An antibody on a BolA family transcriptional regulator from Alphaproteobacteria

The antibody covers a patch of the target where a helix, rich in lysine and histidine, lies beside an edge strand and an acidic tail. The target may be one domain of a longer protein.

Target sequence: MCDGADIMVSIIKIDNKLRSAFHPDYLEVSDDSLAHKGHLNYKQGTVTHIKIKIKSSSFKDKTKISMHQLIYKTLAEEIKMGLHAISIEADE

Starting antibody, heavy and light variable domains: VH: QVQLRESGPGLVKPSQTLSLTCTVSGDSISRASHDWNWIRQRPGRGLEWIGYIDHRGRTYYNPSLRSRIAISLETAKNQLSLRLSSVSAADTAIYYCARDHLYYYDGGPNIYFDFWGQGTLVTVSS VL: DIQMTQSPSSLSASVGDRVTITCRASHNINRSLNWYQQKPGKAPKLLIYAASVLESGVPSRFSGSGSRTDFTLTISSLQPEDFAAYYCQQSINNLATFGQGTRLEIK

A model of the two together, with the target as the first chain:
Amino acid sequence: MCDGADIMVSIIKIDNKLRSAFHPDYLEVSDDSLAHKGHLNYKQGTVTHIKIKIKSSSFKDKTKISMHQLIYKTLAEEIKMGLHAISIEADE
Amino acid sequence: QVQLRESGPGLVKPSQTLSLTCTVSGDSISRASHDWNWIRQRPGRGLEWIGYIDHRGRTYYNPSLRSRIAISLETAKNQLSLRLSSVSAADTAIYYCARDHLYYYDGGPNIYFDFWGQGTLVTVSS
Amino acid sequence: DIQMTQSPSSLSASVGDRVTITCRASHNINRSLNWYQQKPGKAPKLLIYAASVLESGVPSRFSGSGSRTDFTLTISSLQPEDFAAYYCQQSINNLATFGQGTRLEIK
Repeated sequence: MCDGADIMVSIIKIDNKLRSAFHPDYLEVSDDSLAHKGHLNYKQGTVTHIKIKIKSSSFKDKTKISMHQLIYKTLAEEIKMGLHAISIEADE
Repeated sequence: QVQLRESGPGLVKPSQTLSLTCTVSGDSISRASHDWNWIRQRPGRGLEWIGYIDHRGRTYYNPSLRSRIAISLETAKNQLSLRLSSVSAADTAIYYCARDHLYYYDGGPNIYFDFWGQGTLVTVSS
Repeated sequence: DIQMTQSPSSLSASVGDRVTITCRASHNINRSLNWYQQKPGKAPKLLIYAASVLESGVPSRFSGSGSRTDFTLTISSLQPEDFAAYYCQQSINNLATFGQGTRLEIK
């Protein structure tokens, strides 16, 4: 029997997508949604706010904004599904 | 907590090099999290971004000033510096250093300056 | 290059007034627009980021709106401490660009 969690933004899916895209030396993805409970964009039962810490040679010689744009592109589906805020610490 | 403070000569003669230092406390300029900026405000004018330096020493400059700017880090003192060469009276301004923050929110990136120094007036005059 | 144009350049108003300041970008910047307040002799202070999100400690009489190219800062009931210069700043790329500023003065 399928439950509603399968159709929502998932930390596990995000982690897998980032690993597949960037082959990171270090990756930590955390759900920061509860810290924003009560905001207009908060949706109970799904991930809306995340924090990413990532280290990957894919980011070599890129500016901070360029690294962030690559991550946003990788997570475009999750953004459409309700992922609305992303805090990123990225380095090579 | 995080504090930035500009220092340097208040008076510089035309054609010389303006040289300023920004001392950071409560954060490290060696961390990847933030870029470190110089911004100025000429008399009767608005804010003008000069450039930034990242934790690896890479710089980006305002194209209008690029040929005259050098921004550098002194990591041992947790400081960044600005040198502006060949100054004229048009370079008289209050000079600020500022930390930026980048955060994705609601459809795009957002780079804002969350901490500023108090500013230092530099006058270019004979 | 993205140019930011503020309107008006200066504005006189009385305590209690509702004040609106606009900012226009030459290109679509989505919601990547910040507002700063600068009081005389002081450094700028962040008021609003991402077009509409109030920075911590900013009074609720301040609000921001807009997207793409047209943005508005509103002060719903002007207080004596609100007489200052206001600047918008685009934040979509590496090149920080400020509007020319709006001076809000007591009438």

Residues are numbered sequentially along each chain shown, not by an antibody scheme. In the starting model the listed contacts all come from the heavy chain. D35 and D100 pair with the target's K64, and R56 pairs with its E92. The third heavy loop, CDR-H3, supplies the rest: L102 rests on K64, I65 and H68; Y103 and Y105 cover the strand around A85; Y104 reaches Y72, I79, H84 and I86. Structures and outcomes alike are computed, predictions from a model's view of the interface, and nothing here has been measured. Each step mutates the best design so far, called the parent.

1. Is heavy Y104N something I'd regret ordering, binding-wise? In the parent, Y104 in CDR-H3 packs against the target's Y72, I79, H84 and I86, and its backbone hydrogen-bonds with the backbone of I86. Probably; binding is predicted to get worse, so the parent stays. N104 keeps the backbone bond and gains a hydrogen bond to H68, but loses its packing on I79 and H84. A likely reason is that a small polar side chain fills this partly greasy site less well than an aromatic ring.

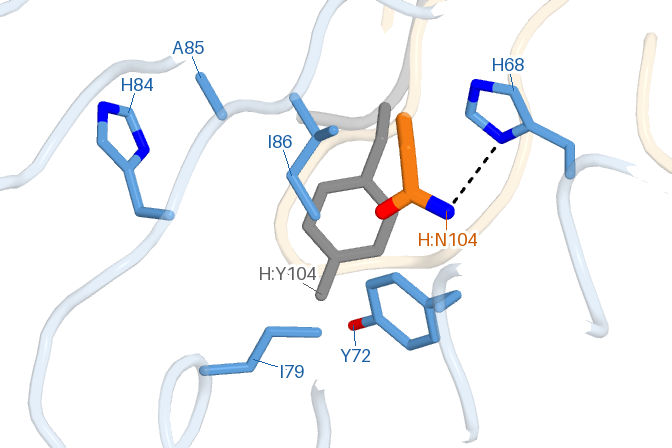
Heavy Y104N with target residues H68, Y72, I79, H84, A85 and I86; the old side chain is gray, the new one orange and the target's residues blue. Each close-up shows one of several predicted models, with close polar atoms joined by dashes; the description keeps to bonds found in a majority of the models.

2. Thinking about heavy Y103F for the binder. Worth it? Y103, also in CDR-H3, packs on the target's A85, I86 and S87. Not for binding; no real change is predicted, and the parent stays. F103 makes only slight contact with Y72, I86 and S87, while heavy H55 now packs on D91. The contacts don't explain why the looser fit costs nothing.

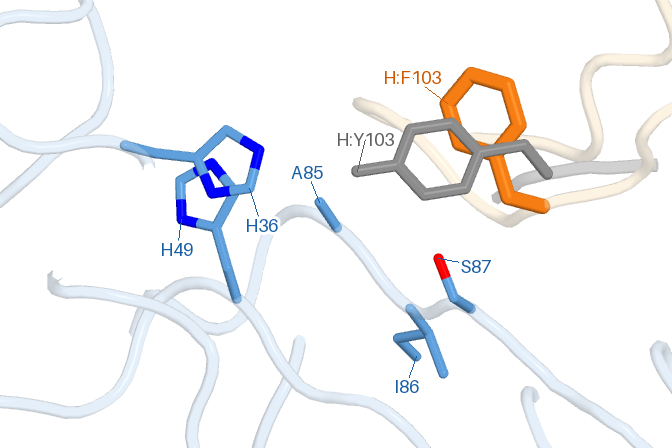
Heavy Y103F with target residues H36, H49, A85, I86 and S87.

3. True or false: with heavy Y103I, the binder is no longer predicted to bind the target as well as the parent. The tyrosine being replaced is the one that packs on A85, I86 and S87. False; predicted binding is about the same, and the parent is kept. I103 touches Y72, A85, I86 and S87 only lightly. Elsewhere on the heavy chain, S33 gains a hydrogen bond to E89, D106 packs on H84 and I111 packs on I65. These gains may offset the thinner contact at 103.

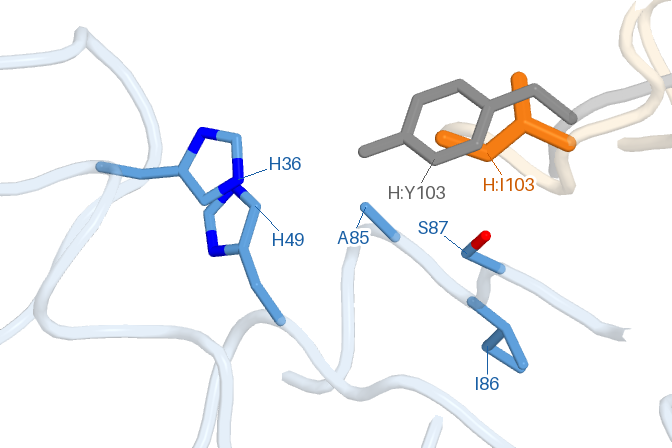
Heavy Y103I with target residues H36, H49, A85, I86 and S87.

4. Is light S91Y something I'd regret ordering, binding-wise? S91 sits in CDR-L3 and has no steady contact with the target. No; binding is predicted to improve, and this design becomes the new parent. Y91 has no steady contact with the target either, so the contacts don't explain the gain.

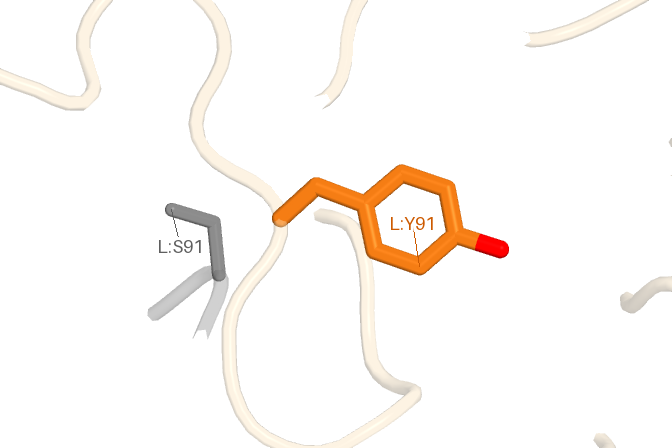
Light S91Y, with no target residue close enough to be drawn.

5. Thinking about heavy Y103F again, now that light Y91 is in the parent. Worth it? Y103 still packs on the target's A85, I86 and S87. Probably not; binding is predicted to fall, and the parent stays. F103 only grazes H68, Y72, I86 and S87. Heavy P109 gains packing on Y72, but heavy S33 loses its hydrogen bond to the backbone of A90, which may be part of the cost. The same mutation looked neutral in the earlier parent, so its effect seems to depend on the background.

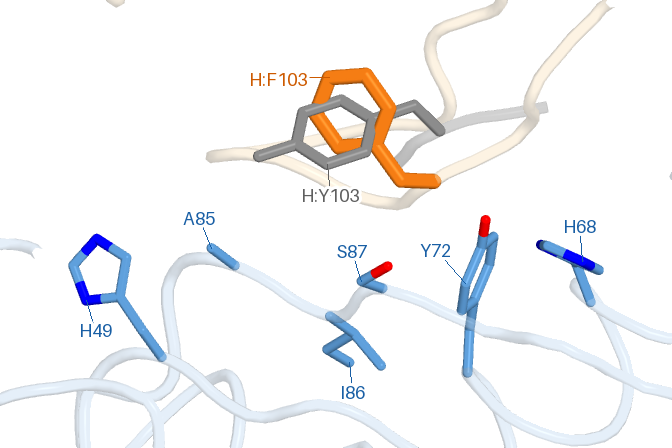
Heavy Y103F with target residues H49, H68, Y72, A85, I86 and S87.

6. True or false: with heavy H55R and heavy Y104F together, the binder is no longer predicted to bind the target as well as the parent. H55, in CDR-H2, hydrogen-bonds to the target's E92; Y104 packs on Y72, I79, H84 and I86. False; predicted binding is about the same, and the parent stays. R55 forms a salt bridge with E92 and hydrogen bonds to the backbone of F59 and K62. F104 keeps the backbone bond with I86 and packs on H68, Y72, I79 and I86. Probably the aromatic ring preserves much of the old contact, though the pair can't show what either mutation does alone.

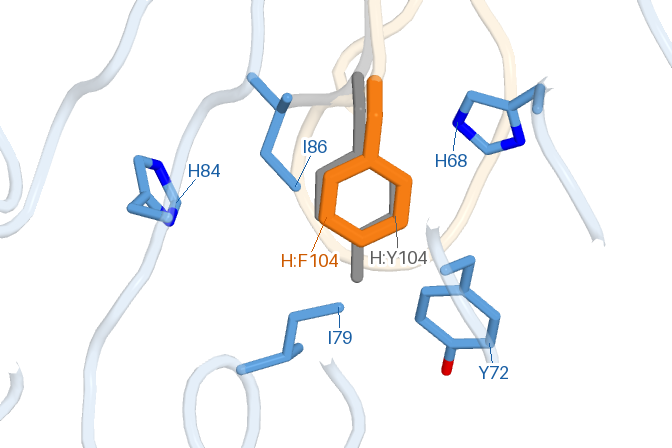
Heavy Y104F with target residues H68, Y72, I79, H84 and I86.

7. Is the pair heavy P109D and light S32D something I'd regret ordering, binding-wise? P109, late in CDR-H3, only brushes the target's Y72, and S32, in CDR-L1, has no steady target contact. No; a large improvement in binding is predicted, and the pair is carried forward as the new parent. D109 hydrogen-bonds to Y72 and packs on it, whereas light D32 still has no steady contact. The new polar contact at Y72 may help, but the two mutations are never tested apart, so neither can claim the gain.

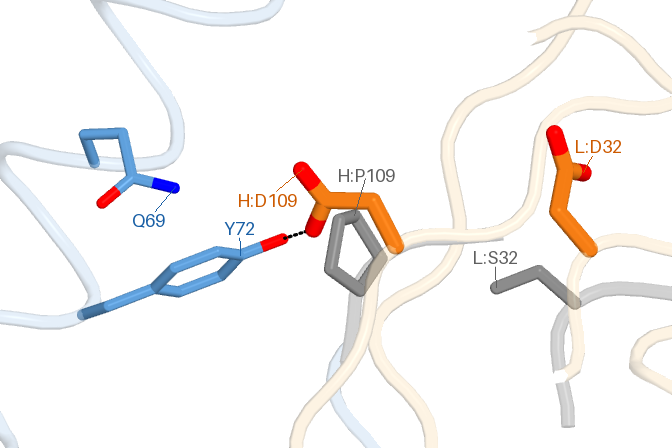
Heavy P109D and light S32D with target residues Q69 and Y72.

8. Thinking about heavy R58K for the binder. Worth it? R58, in CDR-H2, hydrogen-bonds to the backbone of the target's D61. Not for binding; no real change is expected, and the parent stays. K58 finds no steady contact. Nearby, heavy R56 loses its salt bridge with D61, and heavy H55 trades its hydrogen bond to E92 for one to the backbone of K62. The contacts alone would suggest a loss, so they don't explain the even result.

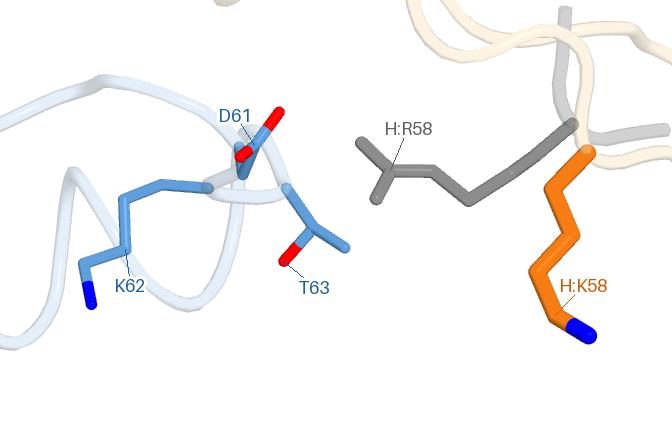
Heavy R58K with target residues D61, K62 and T63.

9. True or false: with heavy Y104N and heavy Y105L together, the binder is no longer predicted to bind the target as well as the parent. Y104 packs on Y72, I79, H84 and I86, and its neighbor Y105 packs on A85. True; binding is predicted to be far weaker, so the parent stays. N104 keeps its backbone bond with I86 but packs only on Y72, while L105 packs on H84 and A85. Heavy Y103 loses I86, and heavy D109 loses Y72. The lost ring at 104 is a likely contributor, but the pair doesn't isolate it.

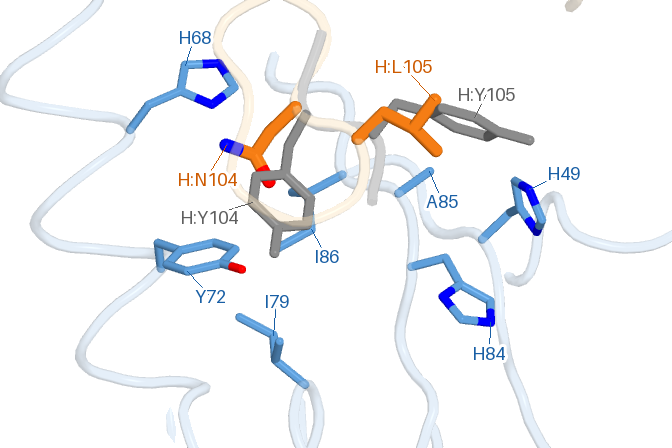
Heavy Y104N and Y105L with target residues H49, H68, Y72, I79, H84, A85 and I86.

10. Is the pair heavy A32E and heavy I111R something I'd regret ordering, binding-wise? A32, in CDR-H1, shares a backbone hydrogen bond with the target's A90; I111, at the far end of CDR-H3, packs on K64. Probably; binding is predicted to get much worse, and the parent stays. The model can't place either new side chain with confidence. A plausible reason is charge: E32 arrives near the acidic D91, and R111 near the basic K64. Which of the two does more harm is unknown.

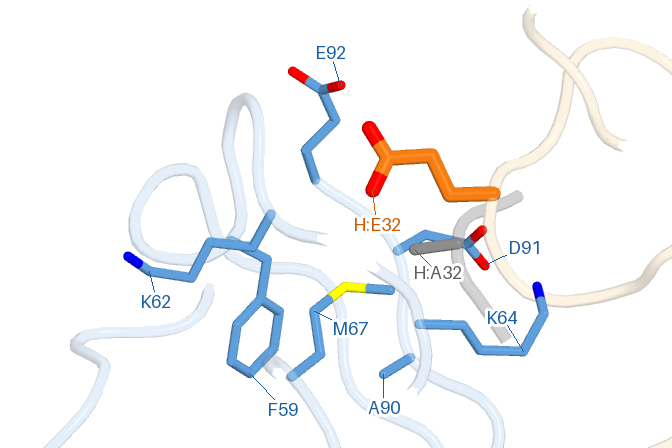
Heavy A32E with target residues F59, K62, K64, M67, A90, D91 and E92.

11. Thinking about heavy L102I and heavy Y103H together. Worth it? L102 packs on the target's K64, I65 and H68, and Y103 on A85, I86 and S87. Probably not; a large fall in binding is predicted, and the parent stays. I102 keeps all three contacts and adds a hydrogen bond from its backbone to H68. H103 packs only on S87. The visible loss is at 103, but the blame can't be assigned from the pair.

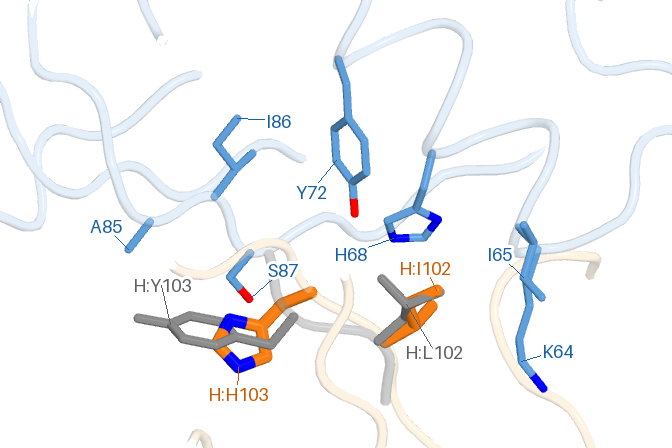
Heavy L102I and Y103H with target residues K64, I65, H68, Y72, A85, I86 and S87.

12. True or false: with heavy Y104V, the binder is no longer predicted to bind the target as well as the parent. Y104 again packs on Y72, I79, H84 and I86 and shares the backbone bond with I86. True; it is predicted to bind far less well, and the parent stays. The model finds no trustworthy position for V104. Since this mutation stands alone, the loss belongs to it. Valine is greasy but small and has no ring, so being greasy is probably not enough here.

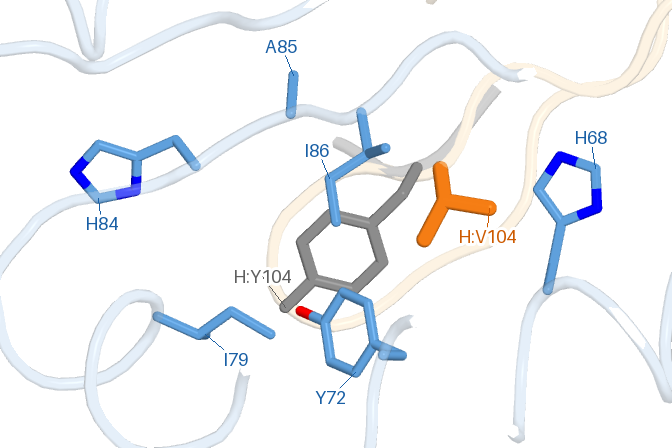
Heavy Y104V with target residues H68, Y72, I79, H84, A85 and I86.

13. Is the pair heavy H34R and heavy Y104G something I'd regret ordering, binding-wise? H34, in CDR-H1, hydrogen-bonds to the target's E89, and Y104 fills its usual place against Y72, I79, H84 and I86. Probably; binding is predicted to be much worse, and the parent stays. R34 forms a salt bridge with E89, but G104 retains only the backbone bond with I86, and heavy D109 loses Y72. Glycine has no side chain to pack, which likely matters, though the two mutations aren't separated.

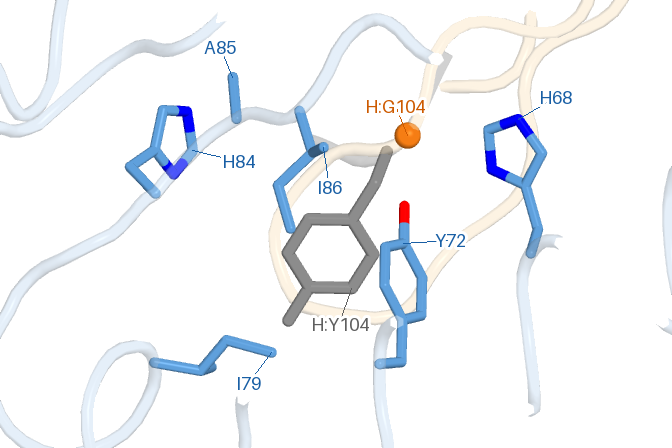
Heavy Y104G with target residues H68, Y72, I79, H84, A85 and I86.

14. Thinking about heavy A32I and heavy D106Y together. Worth it? A32 shares a backbone bond with the target's A90. D106, in CDR-H3, packs on H84 and shares a backbone bond with it. Probably, yes; a gain in binding is predicted, and the pair becomes the new parent. I32 packs on K62, T63, M67, A90 and D91, and Y106 keeps its earlier contacts while adding a hydrogen bond to H84. Larger side chains probably cover more of the target, but the pair shares the credit.

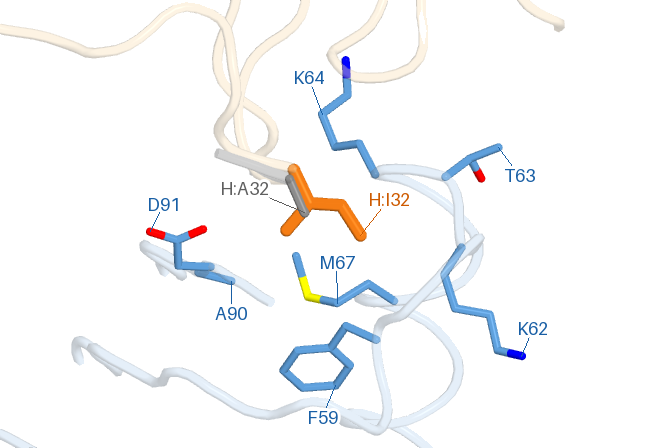
Heavy A32I with target residues F59, K62, T63, K64, M67, A90 and D91.

15. True or false: with heavy D100W, the binder is no longer predicted to bind the target as well as the parent. D100, in CDR-H3, forms a salt bridge with the target's K64. True; binding is predicted to be far weaker, so the parent stays. W100 hardly meets K64, and heavy S33 and H34 both lose their hydrogen bonds to E89. The likely reason is that tryptophan has no negative charge to offer the lysine.

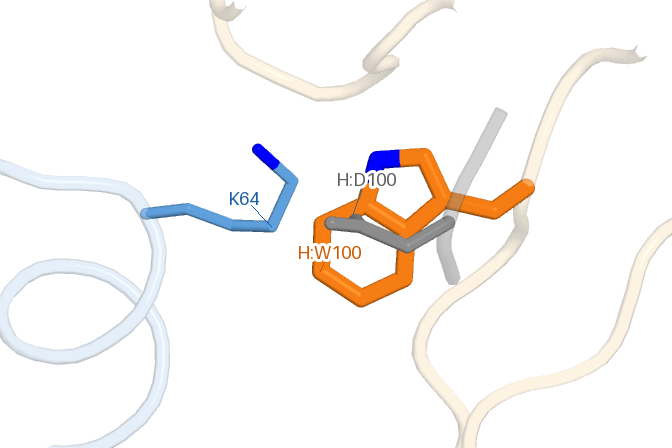
Heavy D100W with target residue K64.

16. Is the pair heavy I32V and heavy D35E something I'd regret ordering, binding-wise? I32 packs on K62, T63, M67, A90 and D91, and D35, also in CDR-H1, forms a salt bridge with K64. Not really; predicted binding is about the same, and the parent stays. V32 packs on the same five residues and adds a backbone bond with A90, while E35 keeps the salt bridge. Both swaps preserve the character of the side chain, which probably explains the even result.

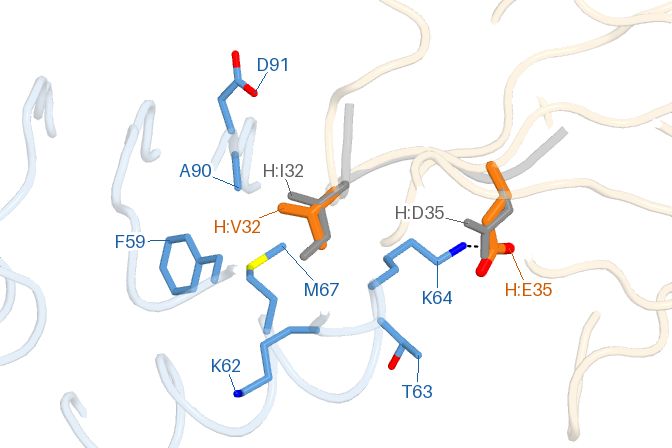
Heavy I32V and D35E with target residues F59, K62, T63, K64, M67, A90 and D91.

The best design is therefore the parent from step 14, carrying light S91Y and S32D and heavy P109D, A32I and D106Y. It is predicted to bind far better than the start, with a confidently modelled interface.

Final antibody, heavy and light variable domains: VH: QVQLRESGPGLVKPSQTLSLTCTVSGDSISRISHDWNWIRQRPGRGLEWIGYIDHRGRTYYNPSLRSRIAISLETAKNQLSLRLSSVSAADTAIYYCARDHLYYYYGGDNIYFDFWGQGTLVTVSS VL: DIQMTQSPSSLSASVGDRVTITCRASHNINRDLNWYQQKPGKAPKLLIYAASVLESGVPSRFSGSGSRTDFTLTISSLQPEDFAAYYCQQYINNLATFGQGTRLEIK

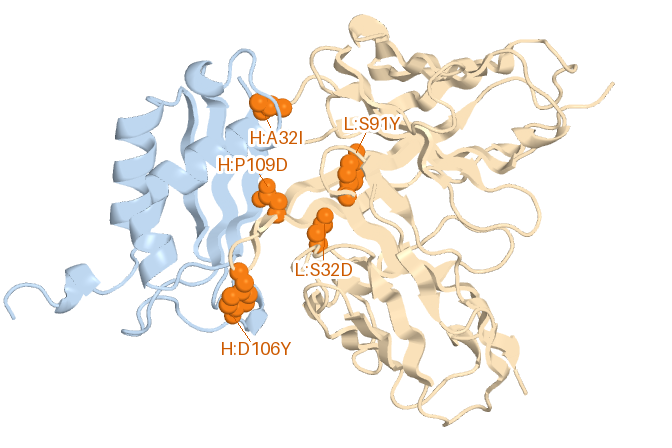
The whole final complex, with the target pale blue, the binder pale orange and the side chains that differ from the start shown as orange spheres.

What does this target want from a binder? The predictions favor a large aromatic side chain at heavy 104, set among Y72, I79, H84 and I86. Asparagine and valine each lose ground there on their own, glycine fails in a pair, and phenylalanine holds even in one. They also favor a negative charge facing K64: replacing D100 with tryptophan is costly, while glutamate seems tolerated at 35. At heavy 32, a greasy side chain such as isoleucine or valine looks suitable and glutamate looks risky, though every test there came in a pair. Tyrosine at 106 and aspartate at 109 appear in improved designs, also in pairs. Heavy 103 is less settled: tyrosine is the safe choice, since phenylalanine gives mixed results, isoleucine is neutral and histidine appears only in a poor pair. The things to avoid, on these predictions, are small or ringless side chains at 104, loss of the acid at 100 and, more tentatively, new charges beside like charges on the target. The light chain may help too, but its contacts don't show how.